# Mutating a helical minibinder against a carrier domain

A serine at the start of a helix, the kind of residue on which carrier domains typically bear their phosphopantetheine arm, marks the site studied here. The target is a carrier domain-containing protein from Actinomycetes, and the binder is a 91-residue minibinder. All structures and changes in binding described below are computational predictions rather than observations.

Target sequence: MSTAQDPATGPRARLAGLISAAMDGQLATAEILTARGTLTELGVNSLALLRLADTLEDEYGVEIDLADPAFYQESIDSLAARLVTG

Starting binder: SRERREFFREQLEDMADIQDFLEEVAEEGEVDDGDYEEMKEKFDAVQQSLQMYMQAEADDEPAQAFLQIMLNDLEELQEMFDEVERRMRSQ

Computed backbone of the complex, before any changes:
């Protein structure tokens, strides 16, 4: 039995909402929350990656290199964890 | 690098402009020939810039991987251009 936090309220949920917005809602936040795989495996194209990178830099105060595989080839869970630990 | 980051951002912003234009044309069904030619020139410039960067930075494996993603998206934009051209010729 898992005692994990409600996925709708944690760092993963926040990231999923930002991803959904970057895709203009092509995937709902809930669909992204239940997804497995990398951003590109979910269908996030390079234009959505640009929008997401801009948003993440603003929200988290980080600097994102779009060509860095750590940005677009990692799972949503891994990306969320990195953004929280900074 | 900062130069790599700025290069990709510039190309992607041009691709976003082209996509917005082509989506508007697809929705409205009409296009000004001058606007169309301007966007086609922008598309060709992006394609050339990506190909030149790919050859110049062959040793930068992360950049090469991302370029493939951008080139795939550019192919989708080319298909949108082809559809618009078919409609223009079929008038």
């Amino acid at each position: 039995m898992s005692t994990a936090q409600d996925p709708a309220t944690g760092p993963r949920a926040r990231l999923a909402g930002l991803i959904s917005a970057a895709m203009d809602g092509q995937l709902a936040t809930a669909e992204i929350l239940t997804a497995r795989g990398t951003l590109t495996e979910l269908g996030v194209n390079s234009l959505a990656l640009l929008r997401l990178a801009d948003t993440l830099e603003d929200e988290y105060g980080v600097e994102i290199d779009l060509a860095d595989p750590a940005f677009y080839q990692e799972s949503i869970d891994s990306l969320a964890a990195r953004l929280v630990t900074g | 690098s900062r130069e790599r980051r700025e290069f990709f951002r510039e190309q992607l912003e041009d691709m976003a402009d082209i996509q917005d234009f082509l989506e508007e044309v697809a929705e409205e069904g009409e296009v000004d020939d001058g606007d169309y030619e301007e966007m086609k020139e922008k598309f060709d410039a992006v394609q050339q810039s990506l190909q030149m960067y790919m050859q110049a930075e062959a040793d930068d494996e992360p950049a090469q991987a991302f370029l493939q993603i951008m080139l795939n998206d550019l192919e989708e934009l080319q298909e949108m251009f082809d559809e618009v051209e078919r409609r223009m010729r079929s008038q």

The binder approaches with helices 1 and 3. Around the target's Ser46 lie the nonpolar Leu47 and Leu50, the acidic Asp54 and Glu57, and a loop running from Glu63 to Asp68. Each step mutates the template, the best binder so far, which is kept unless the variant improves on it.

## Arg4→Glu and Leu12→Phe

With Arg4→Glu and Leu12→Phe in helix 1, the modelled interaction gets weaker. In the template, Arg4 forms a salt bridge with target Asp65, and Leu12 rests against target Ser46, Leu47 and Leu50. The variant cannot be placed reliably, so charge repulsion and crowding by the ring are only possible explanations.

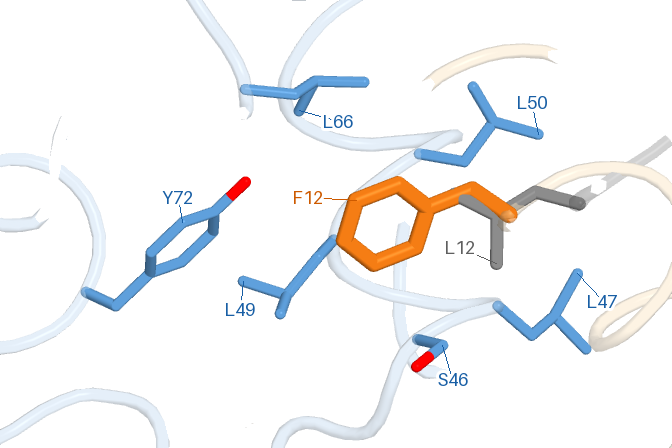
Leu12→Phe near target Ser46, Leu47 and Leu50, with the old side chain gray, the new one orange and target residues blue. In every panel, a dashed line is a polar contact in that particular model; a bond that most other predictions lack is treated as absent in the text.

## Pro62→Asp and Ile69→Met

Pro62→Asp and Ile69→Met, both in helix 3, give a better predicted binder and a new template. Asp62 keeps proline's contact with target Pro69. Met69 stays against target Tyr72 but trades Ser46 for Thr40, while binder Phe66 picks up Ser46. Methionine's reach may help, although neither mutation is tested alone.

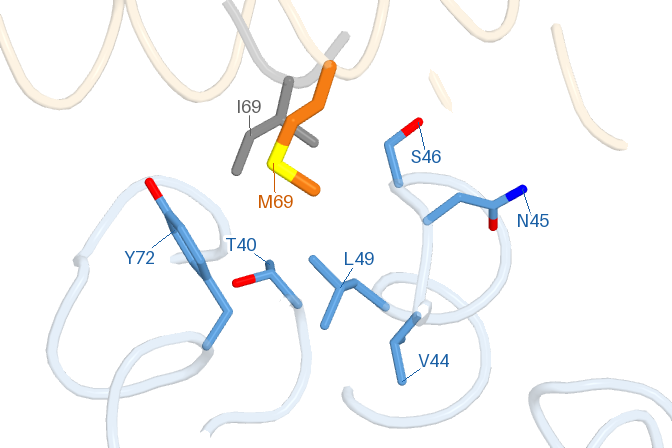
Ile69→Met among target Thr40, Ser46 and Tyr72.

## Asp62→Tyr and Met70→Thr

The variant carrying Asp62→Tyr and Met70→Thr is predicted to bind worse. Tyr62 lies against target Asp65 instead of Pro69, and position 70 only grazes target Ser46 either way. Binder Arg5 loses its salt bridge to target Glu63 and binder Phe8 leaves target Ala67, suggesting a shift that loosens helix 1.

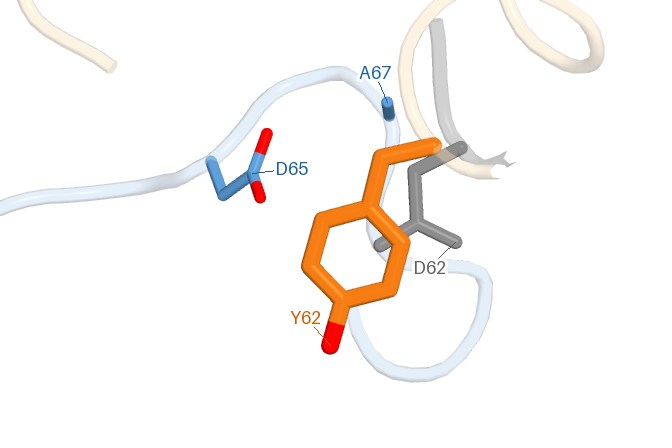
Asp62→Tyr near target Asp65 and Ala67, with the old binder laid onto the new pose.

## Arg9→Leu, Leu12→Glu, Met15→Leu and Asp73→Tyr

Together, Arg9→Leu, Leu12→Glu, Met15→Leu and Asp73→Tyr greatly weaken the modelled interaction, leaving no dependable pose. Leucine cannot reproduce Arg9's salt bridges to target Asp54 and Glu57, and Glu12 brings charge to a nonpolar patch. Met15 is peripheral, but Asp73 hydrogen-bonds to target Ser46 and the adjacent backbone, so several causes are plausible.

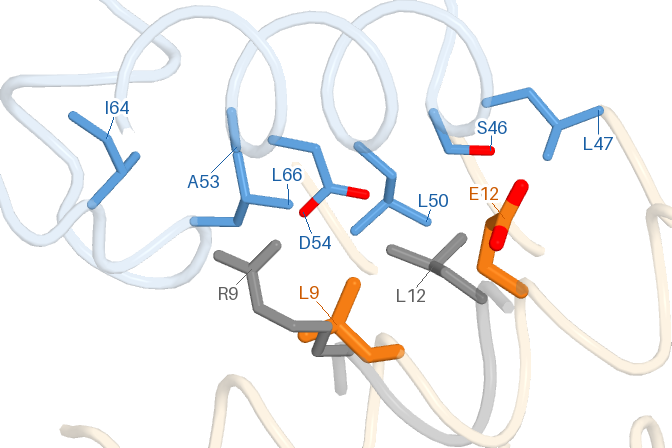
Leu12→Glu and Arg9→Leu near target Leu47, Leu50 and Asp54.

## Asp62→Met, Phe66→Met, Met70→Asp and Asp73→Tyr

Asp62→Met, Phe66→Met, Met70→Asp and Asp73→Tyr make a far poorer predicted binder, whose placement is uncertain. The template's Phe66 ring contacts target Ser46, Leu66, Ala67 and Tyr72, a surface that flexible methionine may fill less well. Tyr73 recurs from the previous step and may be too bulky beside target Ser46.

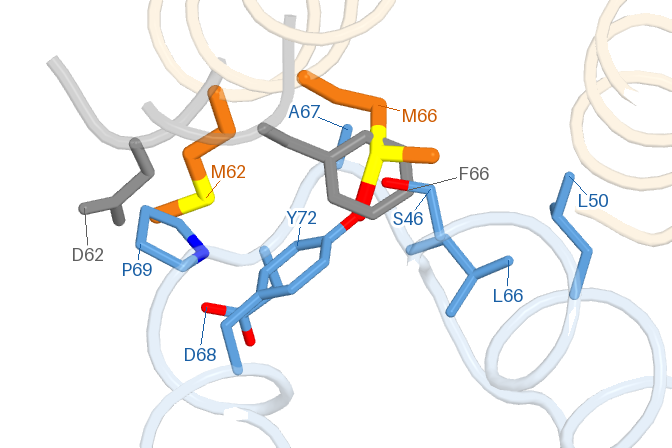
Phe66→Met and Asp62→Met near target Leu66, Ala67, Pro69 and Tyr72.

## Asp44→Ala and Ala65→Glu

Predicted binding is essentially unchanged by Asp44→Ala and Ala65→Glu. Position 44, in helix 2, has no lasting contact with the target. Ala65 only brushes target Tyr72, whereas Glu65 hydrogen-bonds to target Gln73, to no evident benefit.

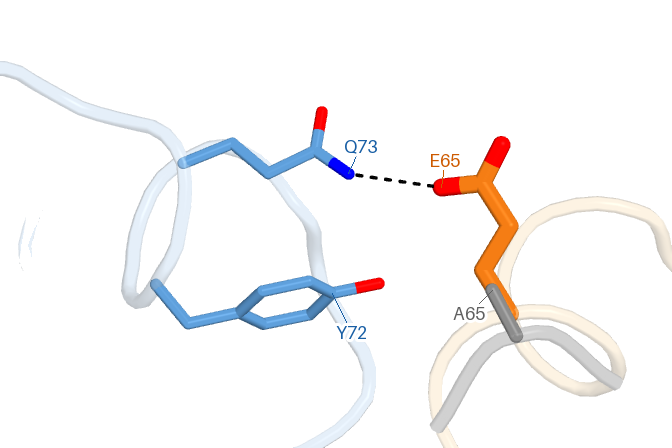
Ala65→Glu beside target Tyr72 and Gln73.

## Lys42→Leu and Ala65→Glu

Lys42→Leu with Ala65→Glu leaves the modelled interaction about level, and the template stands. Position 42 also lies off the interface, and Glu65 again reaches target Gln73. A hydrogen bond at the rim may merely replace one with water.

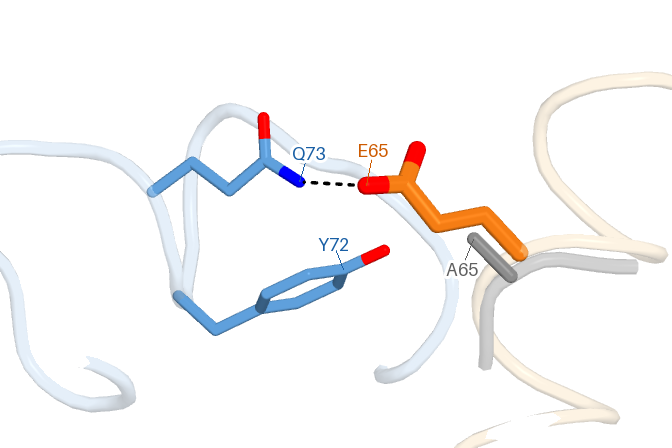
Ala65→Glu with target Tyr72 and Gln73.

## Arg5→Met, Glu13→Arg, Asp62→Phe and Asp73→Asn

The modelled interaction gets stronger with Arg5→Met, Glu13→Arg, Asp62→Phe and Asp73→Asn, and all are carried forward. Met5 gives up the salt bridge to target Glu63 but lies against it and Asp65, while Phe62 retains target Pro69. Arg13 removes a negative charge near target Asp54. Asn73, able both to donate and to accept hydrogen bonds, keeps those to target Ser46 and the backbone and adds target Asn45, which binder Glu76 now bonds to as well. Charge relief and these new bonds could both contribute.

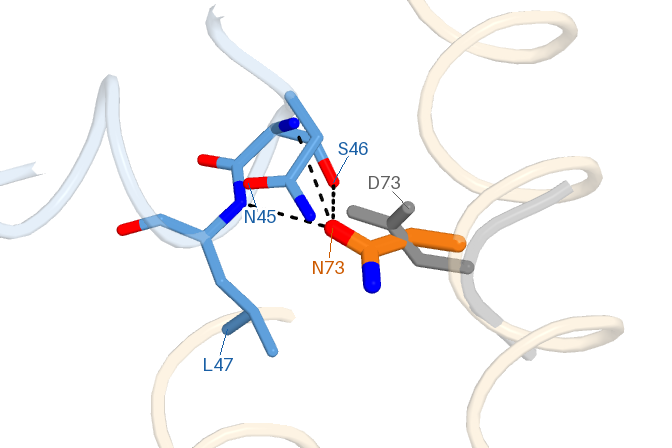
Asp73→Asn beside target Asn45, Ser46 and Leu47.

## Arg13→Phe and Phe66→Trp

After Arg13→Phe and Phe66→Trp, the design is predicted to bind much worse. Phe13 settles onto target Leu50, and Trp66 exchanges target Ala67 for Leu49 and hydrogen-bonds to the backbone of target Leu66. However, hydrogen bonds disappear from binder Arg9 to the target's Ile64 backbone, from binder Gln19 to target Arg51, and from binder Asn73 to target Asn45. The new rings may displace the surrounding interface.

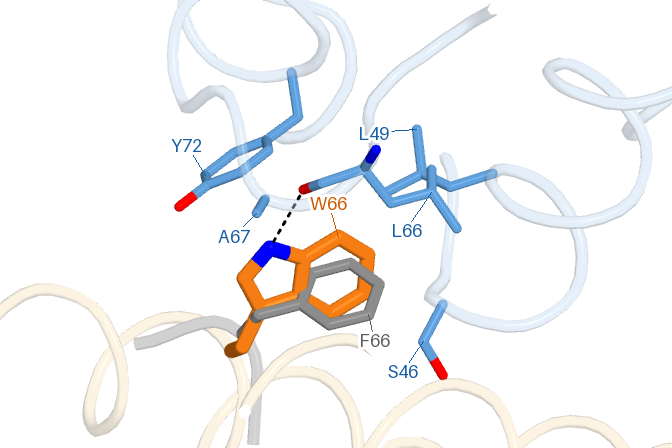
Phe66→Trp among target Leu49, Leu66, Ala67 and Tyr72.

## Arg13→Asp and Met69→His

Arg13→Asp and Met69→His sharply weaken the modelled interaction. Asp13 hardly reaches target Leu50 and returns negative charge to an acidic neighbourhood. His69 hydrogen-bonds to target Ser46 but abandons methionine's packing against target Leu49 and Tyr72, seemingly a poor exchange. The hydrogen bonds lost in the previous step vanish here too.

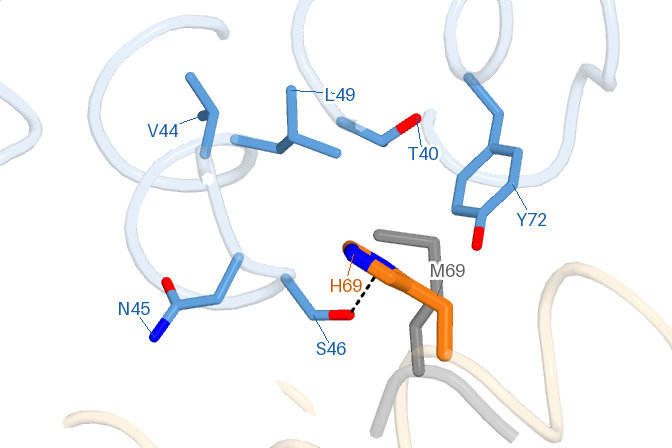
Met69→His among target Thr40, Asn45, Ser46 and Tyr72.

## Arg13→Asp and Gln19→Leu

A much poorer predicted binder results from Arg13→Asp and Gln19→Leu. Leu19 still touches target Leu47 but cannot hydrogen-bond to target Arg51, and binder Arg4 loses its salt bridge to target Asp65. The bonds to the target's Ile64 backbone and Asn45 break again, hinting that the loss of Arg13 is the common cause.

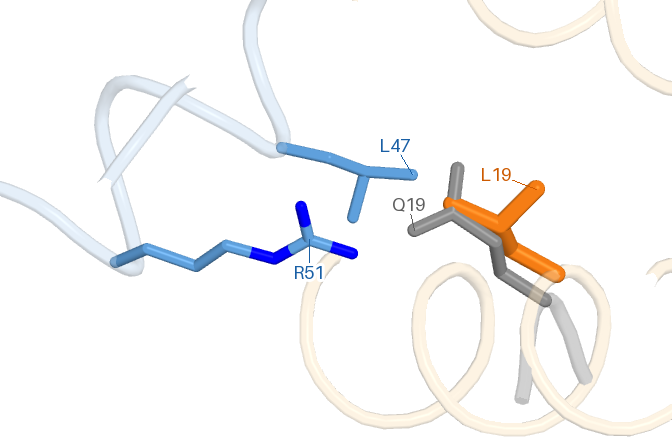
Gln19→Leu beside target Leu47 and Arg51.

## Phe62→Asp and Met69→Leu

Phe62→Asp and Met69→Leu are predicted to improve binding and enter the template. Asp62 touches target Pro69 as the ring did, and Leu69 keeps target Thr40 and Tyr72 while releasing Leu49. The contacts do not explain the gain, though aspartate may suit the start of helix 3, and leucine is less flexible than methionine.

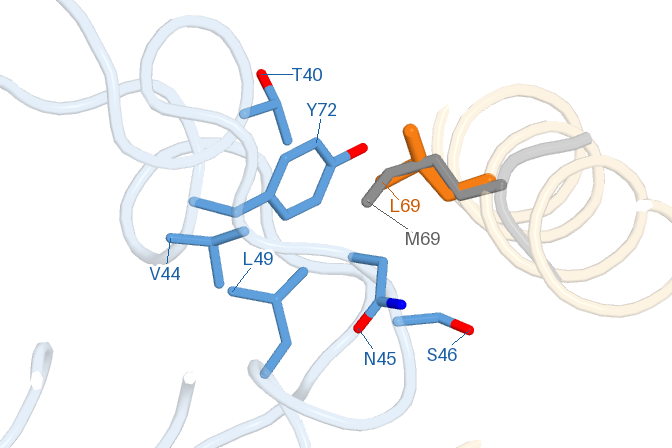
Met69→Leu near target Thr40, Leu49 and Tyr72.

## Leu12→Ala and Ala63→Pro

With Leu12→Ala and Ala63→Pro, the modelled interaction becomes far weaker and no pose is trustworthy. Alanine is probably too short to cover target Ser46, Leu47 and Leu50. Ala63 only skims target Ala67, but proline there could disturb helix 3.

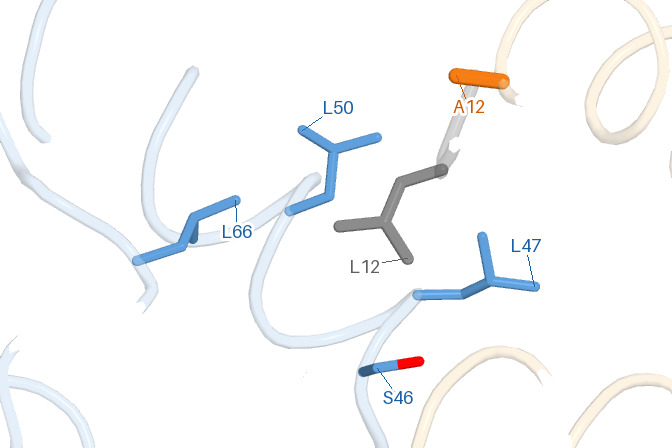
Leu12→Ala near target Ser46, Leu47 and Leu50, with the variant laid onto the earlier pose.

## Met5→Asn and Asn73→Ser

Met5→Asn and Asn73→Ser yield a better predicted binder, which becomes the template. Asn5 leaves target Glu63, stays against Asp65 and hydrogen-bonds to the backbone of target Ile64 and Leu66, as suits a short amide facing a loop. Ser73 keeps only the bond to target Ser46, while binder Arg9 regains contact with target Leu50. The new backbone bonds may outweigh what position 73 surrenders.

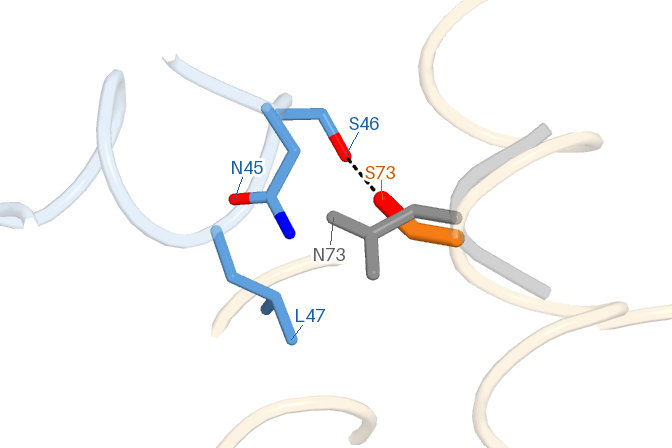
Asn73→Ser beside target Asn45, Ser46 and Leu47.

## Arg9→Asn and Phe66→Tyr

The pair Arg9→Asn and Phe66→Tyr is predicted to bind far worse, without a credible pose. Arg9 spans target Leu50 and Leu66, pairs with Asp54 and Glu57, and bonds to the Ile64 backbone. Asparagine lacks both the length and the charge for this role, and Tyr66 may push a hydroxyl into a largely nonpolar contact.

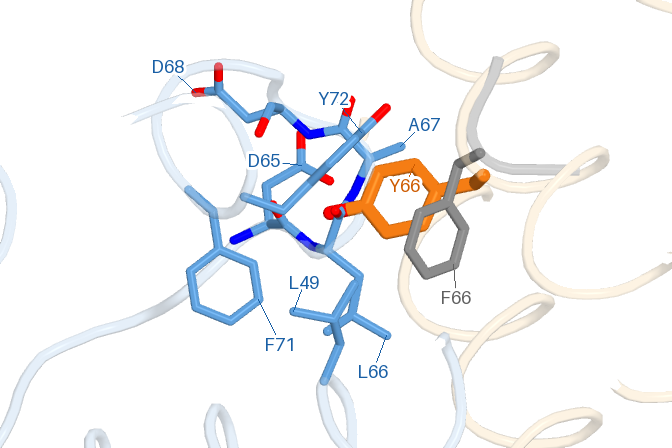
Phe66→Tyr near target Leu66, Ala67 and Tyr72, with the variant laid onto the earlier pose.

## Leu12→Ile and Gln19→Leu

Leu12→Ile and Gln19→Leu weaken the modelled interaction. Ile12 adds target Leu47 to its contacts with Ser46 and Leu50, and Leu19 meets target Leu47 as glutamine did. These contacts leave the decline unexplained, although β-branched isoleucine is less suited to a helix.

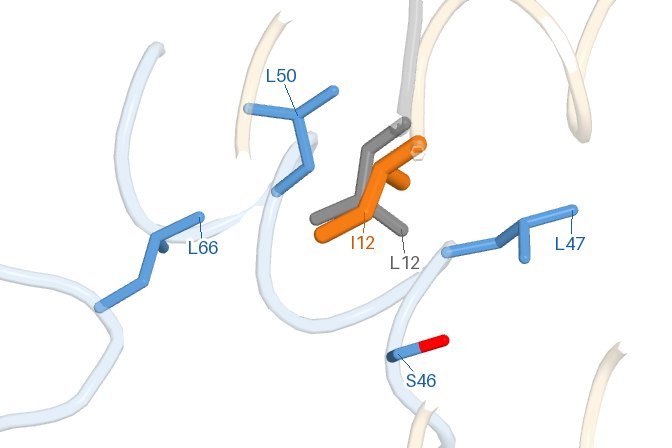
Leu12→Ile against target Ser46, Leu47 and Leu50.

## Phe8→Leu and Arg13→Gly

Phe8→Leu with Arg13→Gly produces a markedly poorer predicted binder. Leu8 scarcely reaches target Ala67, on which the ring rested. Glycine removes the positive charge near target Asp54 and may also destabilize helix 1.

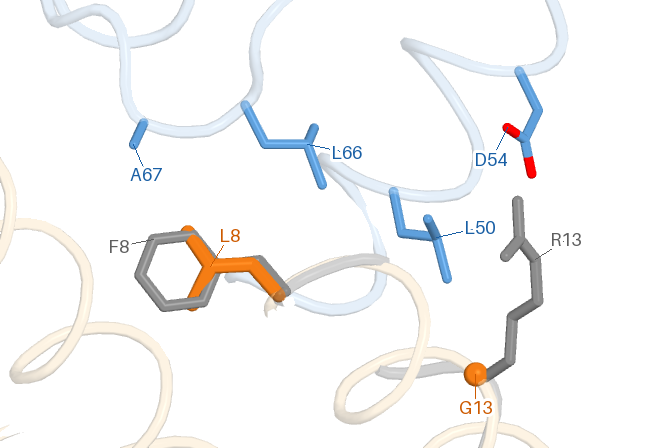
Phe8→Leu and Arg13→Gly near target Leu50, Asp54 and Ala67.

## What the target wants from a binder

The best design is the template left by Met5→Asn and Asn73→Ser. It differs from the start at Asn5, Arg13, Asp62, Leu69 and Ser73, has a confidently modelled interface and is predicted to bind far better.

Final binder: SRERNEFFREQLRDMADIQDFLEEVAEEGEVDDGDYEEMKEKFDAVQQSLQMYMQAEADDEDAQAFLQLMLNSLEELQEMFDEVERRMRSQ

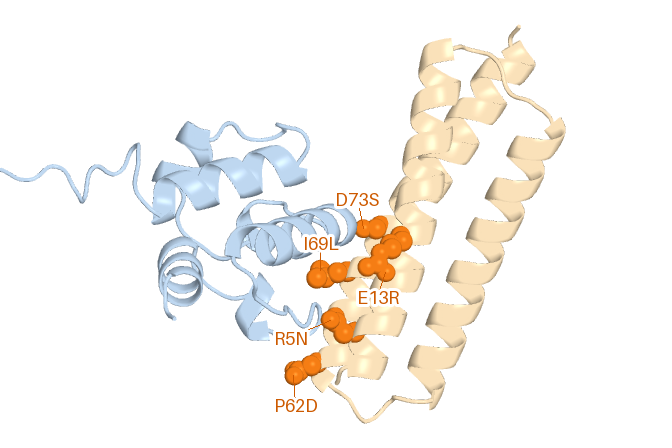
The final complex, with the target pale blue, the binder pale orange and side chains that differ from the start as orange spheres.

Because mutations come in groups, individual preferences remain inferences. On helix 1, the predictions favor positive charge facing the acidic surface: Arg4 at target Asp65, Arg9 at target Asp54 and Glu57, and Arg13 nearby. They also favor a short amide at position 5 for the target's loop backbone.

The favored nonpolar centre comprises binder Phe8 on target Ala67, binder Leu12 on target Ser46 and Leu50, binder Phe66 on target Leu66, Ala67 and Tyr72, and binder Leu69 on target Thr40 and Tyr72. Beside it, a small polar residue at position 73 hydrogen-bonds to target Ser46.

The predictions disfavor variants that reshape positions 8, 12 or 66, replace Arg9 or Arg13, or introduce Leu19, His69 or Tyr73. An added contact is no guarantee of better predicted binding, particularly at the rim or when existing hydrogen bonds are lost.